# Fitting a nanobody to an AraC/XylS-type helix-turn-helix protein

The surface this nanobody covers is made of two helical stretches and their neighbouring loops, with nonpolar side chains lying among charged ones. It belongs to an HTH araC/xylS-type domain-containing protein from Bacteroidota. All structures and binding outcomes here are computed predictions, not laboratory measurements.

Target sequence: MAKQRFYHLDVPIEKTKLYDIPALEKAKQIIEKDPSEHFFISTLAEKVGLNEFKLKVGFRELFRTSPYQYLVQLRLQQAKSLLEDTDLTINEIADSVGFKSYNGFSTTFKKVYKISPTHYRKMA

Starting nanobody: QVQLQESGGGLVQPGGSLRLSCAASGTDVRLLILGWYRQAPGKERELVASILFSGRALYAESVEGRFTISRDNVKNTLYLQMNSLKPEDTAMYYCRDFLRGSWGQGTQVTVSS

Predicted complex (target, then binder):
Amino acid sequence: MAKQRFYHLDVPIEKTKLYDIPALEKAKQIIEKDPSEHFFISTLAEKVGLNEFKLKVGFRELFRTSPYQYLVQLRLQQAKSLLEDTDLTINEIADSVGFKSYNGFSTTFKKVYKISPTHYRKMA
Amino acid sequence: QVQLQESGGGLVQPGGSLRLSCAASGTDVRLLILGWYRQAPGKERELVASILFSGRALYAESVEGRFTISRDNVKNTLYLQMNSLKPEDTAMYYCRDFLRGSWGQGTQVTVSS
């Protein structure tokens, strides 16, 4: 049986409710507890008792960022510390903070910090 | 580090009013997502009001129409104006910063004859 695709009706955008705030805070805490783990938005939403739409909209409204952007931010902060404090290779750091590839890590790190991880380590 | 300090609690008769304050330090109050919780004896803390970055205020049904949350960006302070107080509003009231999970020390509100 083919799956039906549902379009959104012209209804008001569902606003964050007071009761959603504890769930949104829990979602943030789950991301913070282990940023190296990959989570699908659907799984995170299910864990905190929200649908994906409420999670995405509420997380932005409450924390001024998306769950994914927040995850990447945490990974890059951890990578920065490892670059400063350890002898791990760039590949080892990328893997340990949860990036799937050196290229993805290096591109994202440079986008945020404006220099490559290798250059950052030399300056440190 | 964000630090939060509540004040303004006290003893008041039913139908009375109080204004709670939560003084923030360490950052601009506009950059915080703040809410008021309360905890009655033997009960869990419950969220009763929050103010979002946009200034949009959210309230629990039990307090809507009676409580008003606001912030004063000059004094760097969050307020909770509580009107038409009922004995069931008796609780320790706490201010919380949702971004860092920080709590204030609490201020006691007692509504009694």

Residues are numbered sequentially along each chain, not by an antibody scheme, and the nanobody's three variable loops are called CDR1, CDR2 and CDR3. Each mutant is made from and compared with the current lead, the best design so far, which at first is the starting nanobody.

## 1. Arg56 to Ser and Leu58 to Trp

In CDR2, Arg56 lies against the target's Lys15, hydrogen-bonds to its Thr16 backbone and forms a salt bridge with its Glu61. Binder Leu58 rests on target Leu18. What happens with serine at 56 and tryptophan at 58?

Prediction: The mutant is a poorer predicted binder, with no reliable placement on the target. The bulky tryptophan may fit badly, though either edit could be responsible.

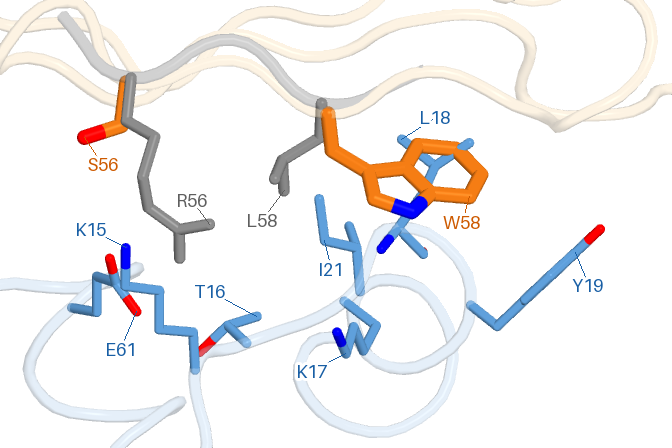
Leu58 to Trp and Arg56 to Ser, overlaid on the earlier pose near target Leu18 and Glu61, with old side chains gray, new ones orange and target residues blue. Throughout, dashed lines are the polar contacts of just the one model drawn; the text goes by what most predictions agree on, which may be fewer bonds.

## 2. Phe53 to Val and Arg56 to Glu

Phe53 in CDR2 covers target Leu62, Phe63 and Arg64, while binder Arg56 pairs with target Glu61. How do valine and glutamate fare in their places?

Prediction: The modelled interface deteriorates, and the pose becomes uncertain. The new glutamate may repel target Glu61, but its effect cannot be separated from the valine's.

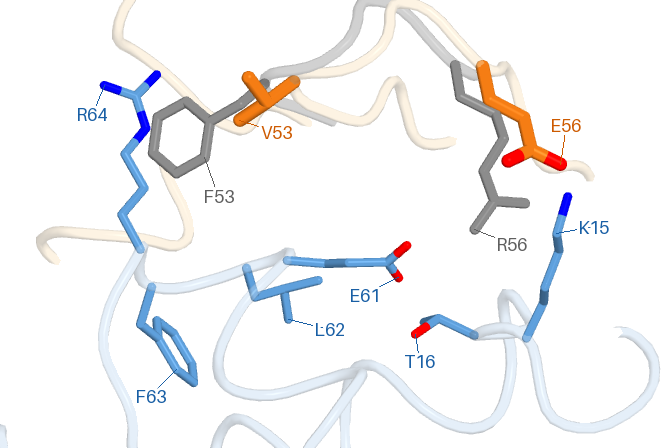
Phe53 to Val and Arg56 to Glu, near target Glu61, Leu62, Phe63 and Arg64.

## 3. Ile33 to Lys

Ile33 in CDR1 sits against target Leu62. What does a lysine do here?

Prediction: It gives a poorer predicted binder without a dependable pose. A charged group is probably costly to bury against leucine.

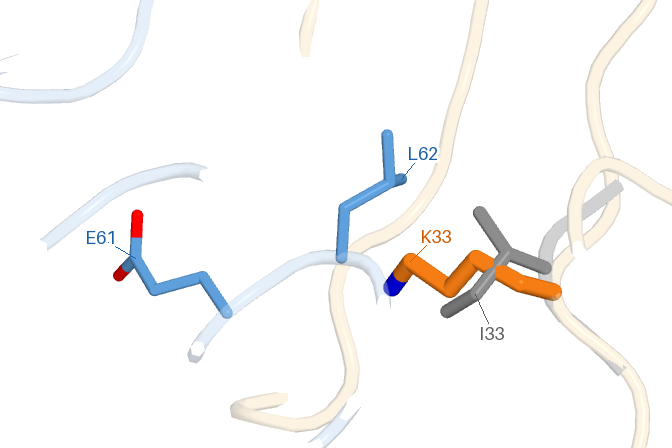
Ile33 to Lys, beside target Glu61 and Leu62.

## 4. Leu58 to Met and Phe98 to Lys

Binder Leu58 meets target Leu18, and Phe98 in CDR3 meets target Ile21. What follows when they become methionine and lysine?

Prediction: The modelled interface deteriorates sharply, leaving no trustworthy contacts to read. Putting a charge beside nonpolar Ile21 is a plausible cause, though methionine may contribute.

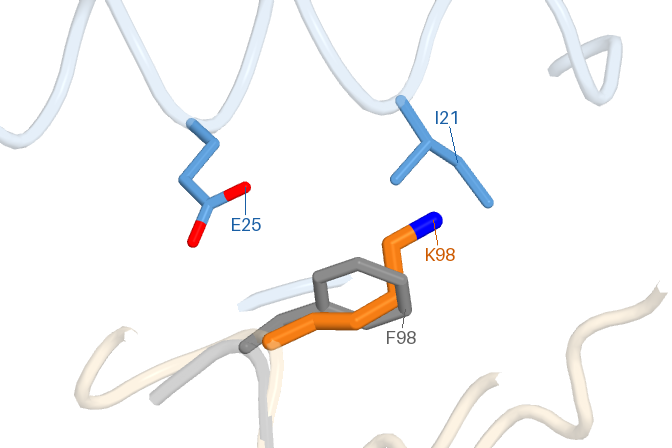
Phe98 to Lys, overlaid on the earlier pose beside target Ile21 and Glu25.

## 5. Leu58 to Ile

Binder Leu58 leans on target Leu18. Does exchanging it for its isomer, isoleucine, matter?

Prediction: This is a far poorer predicted binder, and its position on the target is unresolved. Isoleucine is equally large and similarly greasy but branches nearer the backbone, so shape appears to count here.

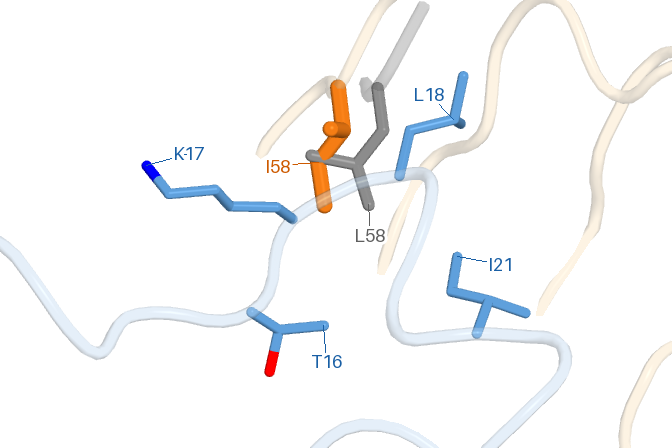
Leu58 to Ile, among target Thr16, Lys17, Leu18 and Ile21.

## 6. Tyr59 to Ile

Tyr59 in CDR2 only grazes target Leu18. What comes of making it isoleucine?

Prediction: The modelled interface is essentially unchanged, and the edit is not kept. Isoleucine skims Leu18 too, suggesting that this position contributes little.

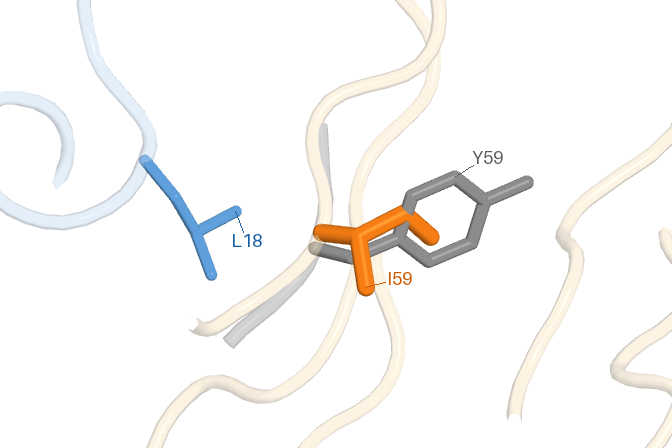
Tyr59 to Ile, near target Leu18.

## 7. Phe98 to Asp

The ring of binder Phe98 rests against target Ile21. How does aspartate compare?

Prediction: A much poorer predicted binder results, with no settled pose. Aspartate probably leaves Ile21 uncovered, and its charge may be unwelcome near target Glu25.

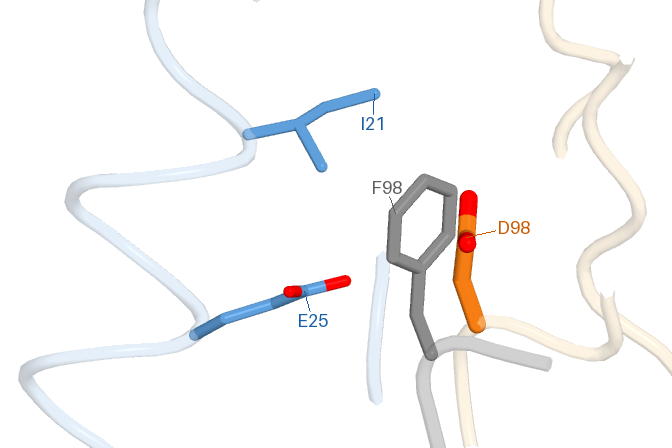
Phe98 to Asp, beside target Ile21 and Glu25.

## 8. Leu52 to Thr and Phe53 to Arg

In CDR2, Leu52 contacts target Glu61, and neighbouring Phe53 spans target Leu62, Phe63 and Arg64. What if they become threonine and arginine?

Prediction: The modelled interface deteriorates greatly, and no clear arrangement emerges. Arginine may repel target Arg64, and threonine offers less nonpolar surface than leucine. Either could matter.

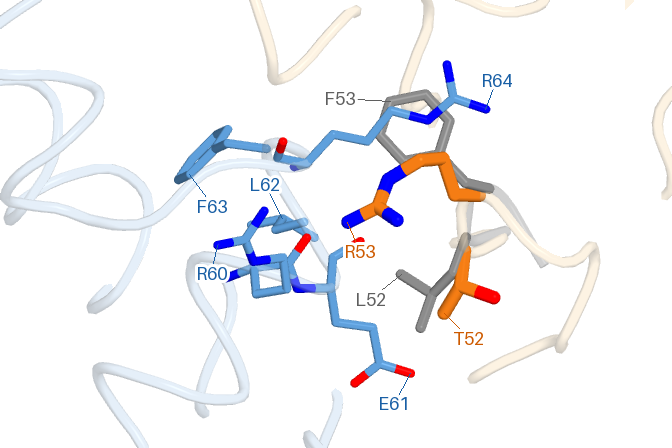
Phe53 to Arg and Leu52 to Thr, overlaid on the earlier pose along target Arg60 through Arg64.

## 9. Ile33 to Ala

Binder Ile33 touches target Leu62. What is the effect of trimming it to alanine?

Prediction: The mutant is a better predicted binder and becomes the current lead. Alanine still reaches Leu62, and binder Leu58 gains contact with target Thr16. The smaller side chain may let the two surfaces settle closer while keeping the spot nonpolar.

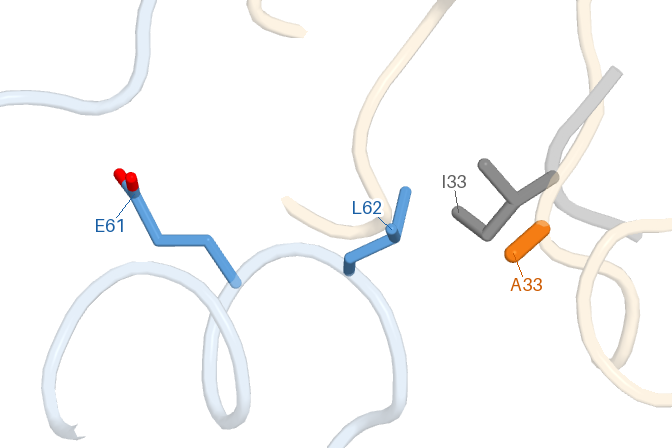
Ile33 to Ala, beside target Glu61 and Leu62.

## 10. Phe53 to Arg and Gly101 to Asp

Binder Phe53 lies across target Leu62, Phe63 and Arg64, whereas Gly101 in CDR3 has no lasting contact. What do arginine at 53 and aspartate at 101 bring?

Prediction: They make a far poorer predicted binder. The arginine presses against target Arg64, positive beside positive, and the aspartate just brushes target Gln29. Repulsion is a likely explanation, although the arginine is never tested alone.

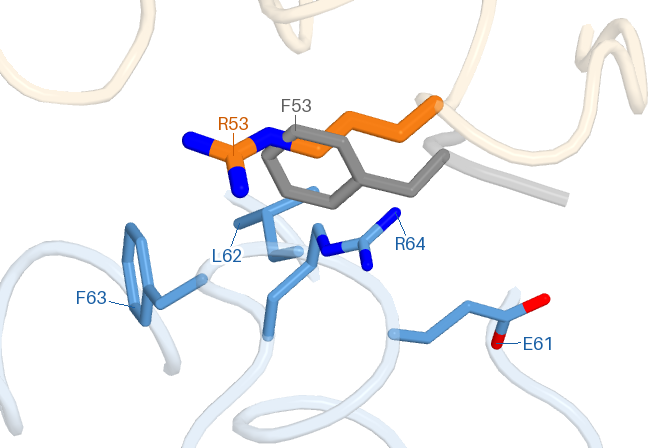
Phe53 to Arg, near target Leu62, Phe63 and Arg64.

## 11. Arg30 to His and Ser50 to Arg

Arg30 in CDR1 has only slight contact with target Arg64, as does Ser50 in CDR2 with target Leu18 and Ile21. How does the design respond to histidine at 30 and arginine at 50?

Prediction: Its modelled interface deteriorates severely, and the nanobody cannot be placed with confidence. A long, charged side chain may crowd the nonpolar patch facing position 50, though the histidine could share the blame.

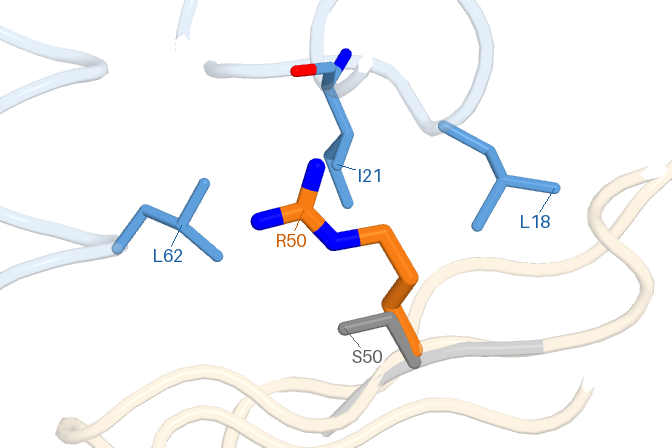
Ser50 to Arg, overlaid on the earlier pose near target Leu18, Ile21 and Leu62.

## 12. Ala33 to Leu

Ala33 of the current lead contacts target Leu62. What happens when it grows to leucine?

Prediction: The result is a poorer predicted binder. Leucine reaches both target Leu62 and Phe63, but binder Phe53, Leu58 and Phe98 lose touch with target Phe63, Thr16 and Leu62, respectively. Bulk at 33 seems to prop the surfaces apart, so a local gain costs contacts elsewhere.

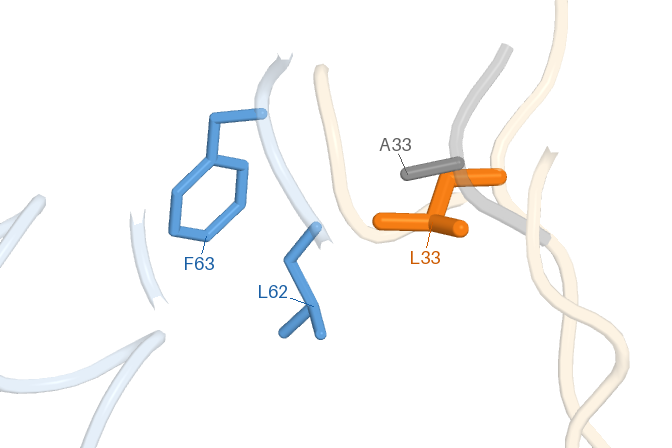
Ala33 to Leu, beside target Leu62 and Phe63.

## 13. Leu31 to Asn and Phe98 to Tyr

Leu31 in CDR1 hardly reaches target Arg64, while binder Phe98 now lies against target Ile21, Glu25 and Leu62. What changes with asparagine at 31 and tyrosine at 98?

Prediction: The modelled interface improves, and both edits join the current lead. Asparagine hydrogen-bonds to Arg64, and tyrosine keeps the ring's contacts. The new bond may help, as may a more polar ring near Glu25, but neither edit can be credited alone.

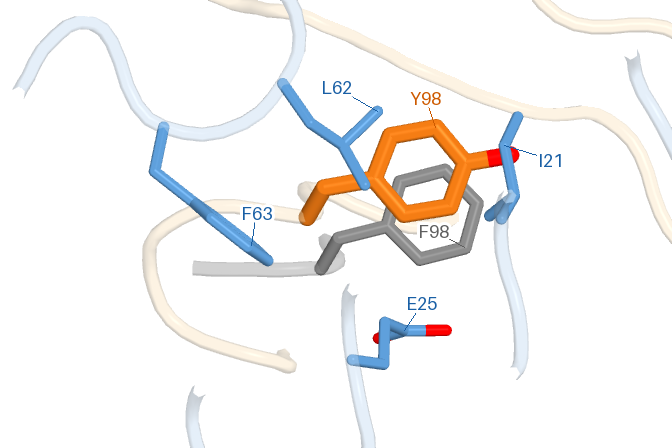
Phe98 to Tyr, among target Ile21, Glu25, Leu62 and Phe63.

## 14. Asn31 to Asp

Binder Asn31 hydrogen-bonds to target Arg64. Does a negatively charged aspartate make a difference?

Prediction: Predicted binding stays about level, so asparagine remains. Aspartate forms a salt bridge with Arg64, and binder Tyr37 gains a hydrogen bond to target Glu25. The cost of drawing charges out of water may offset these gains.

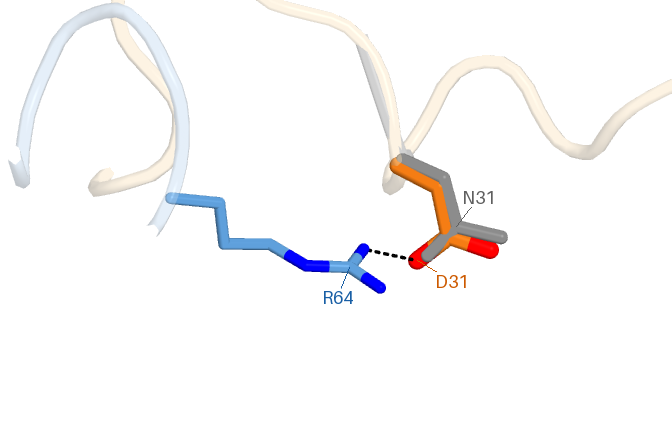
Asn31 to Asp, beside target Arg64.

## 15. Leu32 to Ser and Phe53 to Ala

Leu32 in CDR1 makes no consistent contact, while binder Phe53 covers target Glu61 through Arg64. What if they shrink to serine and alanine?

Prediction: The modelled interface is about as good as before, and neither edit is adopted here. Serine also lacks a stable partner. Alanine touches target Arg64, and its backbone hydrogen-bonds to that of target Glu61. Binder Tyr98 gains contact with target Phe63, while binder Asn31 loses its bond to Arg64. The backbone bond may compensate for the missing ring.

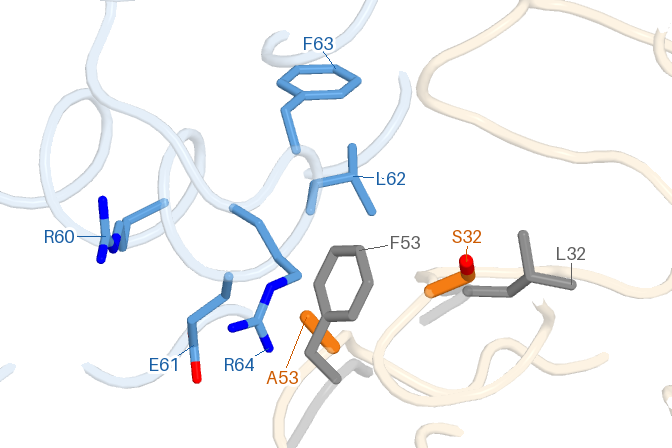
Phe53 to Ala and Leu32 to Ser, with target Arg60 through Arg64.

## 16. Phe53 to Ala and Arg56 to Ile

Binder Phe53 covers target Glu61 through Arg64, and binder Arg56 engages the target's Lys15, Thr16 backbone and Glu61 charge. How does alanine at 53 fare alongside isoleucine at 56?

Prediction: This mutant is a better predicted binder and takes over as the current lead. Isoleucine scarcely meets target Glu61, and the salt bridge is gone, as is the bond from binder Asn31 to target Arg64. Instead, binder Ala53 nestles against Glu61 and Arg64 and hydrogen-bonds to Glu61 through its backbone. Binder Ser54 bonds to Glu61 with both backbone and side chain, and binder Leu52 reaches target Thr16. Together, the edits may give CDR2 room to close around the glutamate.

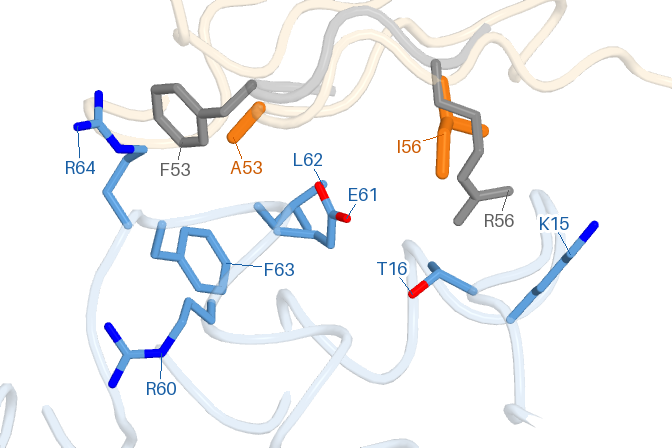
Phe53 to Ala and Arg56 to Ile, near target Lys15, Thr16, Glu61 and Arg64.

## 17. Ala53 to Val and Tyr98 to Ser

Binder Ala53 bonds to target Glu61 and touches Arg64, while binder Tyr98 rests on target Ile21, Glu25 and Leu62. What do valine at 53 and serine at 98 do?

Prediction: The modelled interface deteriorates steeply. Serine hydrogen-bonds to Glu25 but gives up Ile21 and Leu62, and valine keeps only the backbone-to-backbone part of the bonding to Glu61. Binder Leu52 leaves target Thr16, although binder Arg30 and Ala33 gain contacts with target Arg64 and Phe63, respectively. Losing the ring is a likely cause, but valine may add to it.

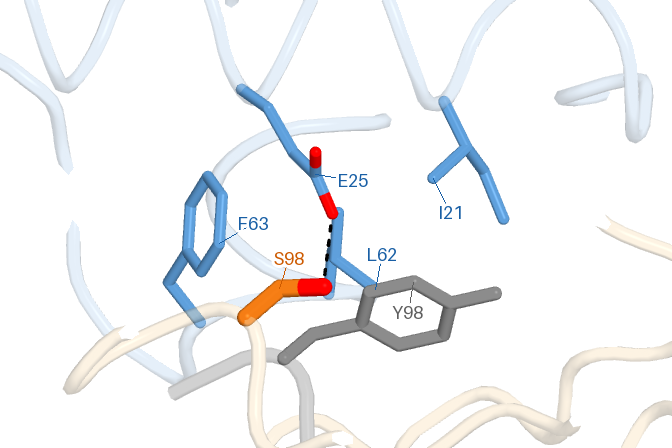
Tyr98 to Ser, near target Ile21, Glu25 and Leu62.

## 18. Tyr98 to Thr

Binder Tyr98 bridges target Ile21, Glu25 and Leu62. How does threonine serve as the only edit?

Prediction: It yields a far poorer predicted binder whose pose is in doubt. Threonine is probably too short to cover the surface that an aromatic ring spans.

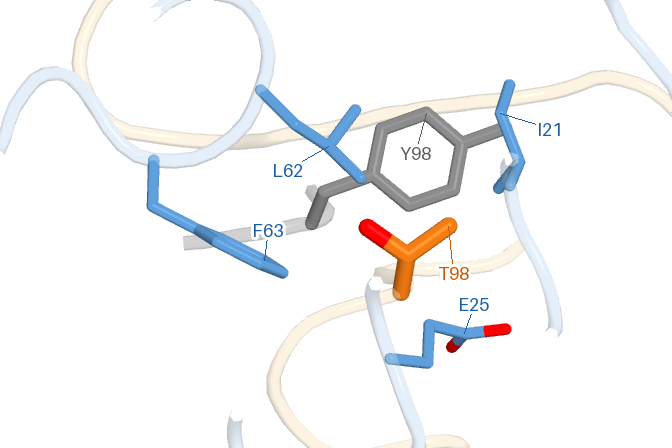
Tyr98 to Thr, among target Ile21, Glu25, Leu62 and Phe63.

## 19. Ala33 to Ser and Leu52 to His

Binder Ala33 touches target Leu62, and binder Leu52 lies against target Thr16 and Glu61. What follows from serine at 33 and histidine at 52?

Prediction: The modelled interface deteriorates greatly, with no convincing placement, so the current lead stands. Both edits bring polar groups to spots that may prefer hydrocarbon, and their separate effects are unknown.

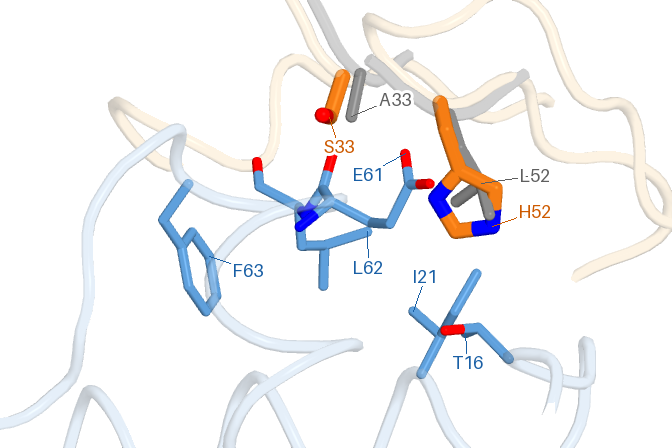
Leu52 to His and Ala33 to Ser, overlaid on the earlier pose near target Thr16, Glu61 and Leu62.

## The final design and what the target favors

The best design overall is mutant 16, a far better predicted binder than the start, with a confidently modelled interface. It carries Leu31 to Asn, Ile33 to Ala, Phe53 to Ala, Arg56 to Ile and Phe98 to Tyr.

Final nanobody: QVQLQESGGGLVQPGGSLRLSCAASGTDVRNLALGWYRQAPGKERELVASILASGIALYAESVEGRFTISRDNVKNTLYLQMNSLKPEDTAMYYCRDYLRGSWGQGTQVTVSS

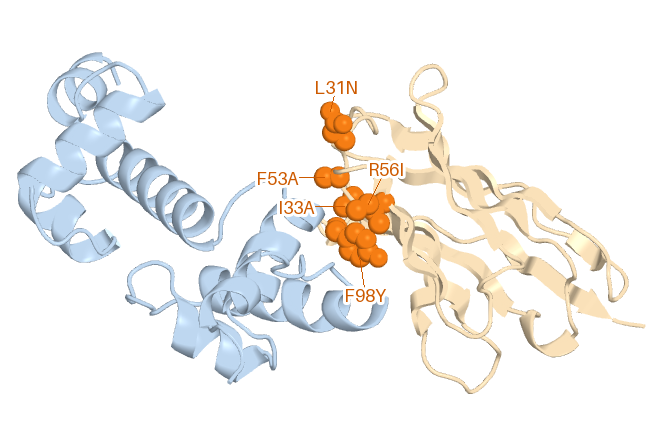
The whole final complex, with the target pale blue, the binder pale orange and side chains that differ from the start as orange spheres.

The predictions favor closely fitted nonpolar cover for the target's Leu18, Ile21 and Leu62. On the binder, that means an aromatic ring at 98, a small alanine at 33 and leucine at 58, where even isoleucine does much worse.

Around target Glu61, they favor a CDR2 that offers hydrogen bonds from Ala53 and Ser54, flanked by Leu52 and Ile56. Binder position 31 accepts asparagine or aspartate about equally. The final model also relies on binder residues that are never edited: framework Leu47 against target Leu18 and Ile21, Arg96 in a salt bridge with target Glu25, and Leu99, which touches target Phe63 and bonds through its backbone to target Lys28.

On the binder, the predictions disfavor bulk or lysine at 33 and small polar or charged residues at 98. Paired edits also suggest, less firmly, avoiding arginine at 50 or 53, glutamate at 56 and polar side chains at 52.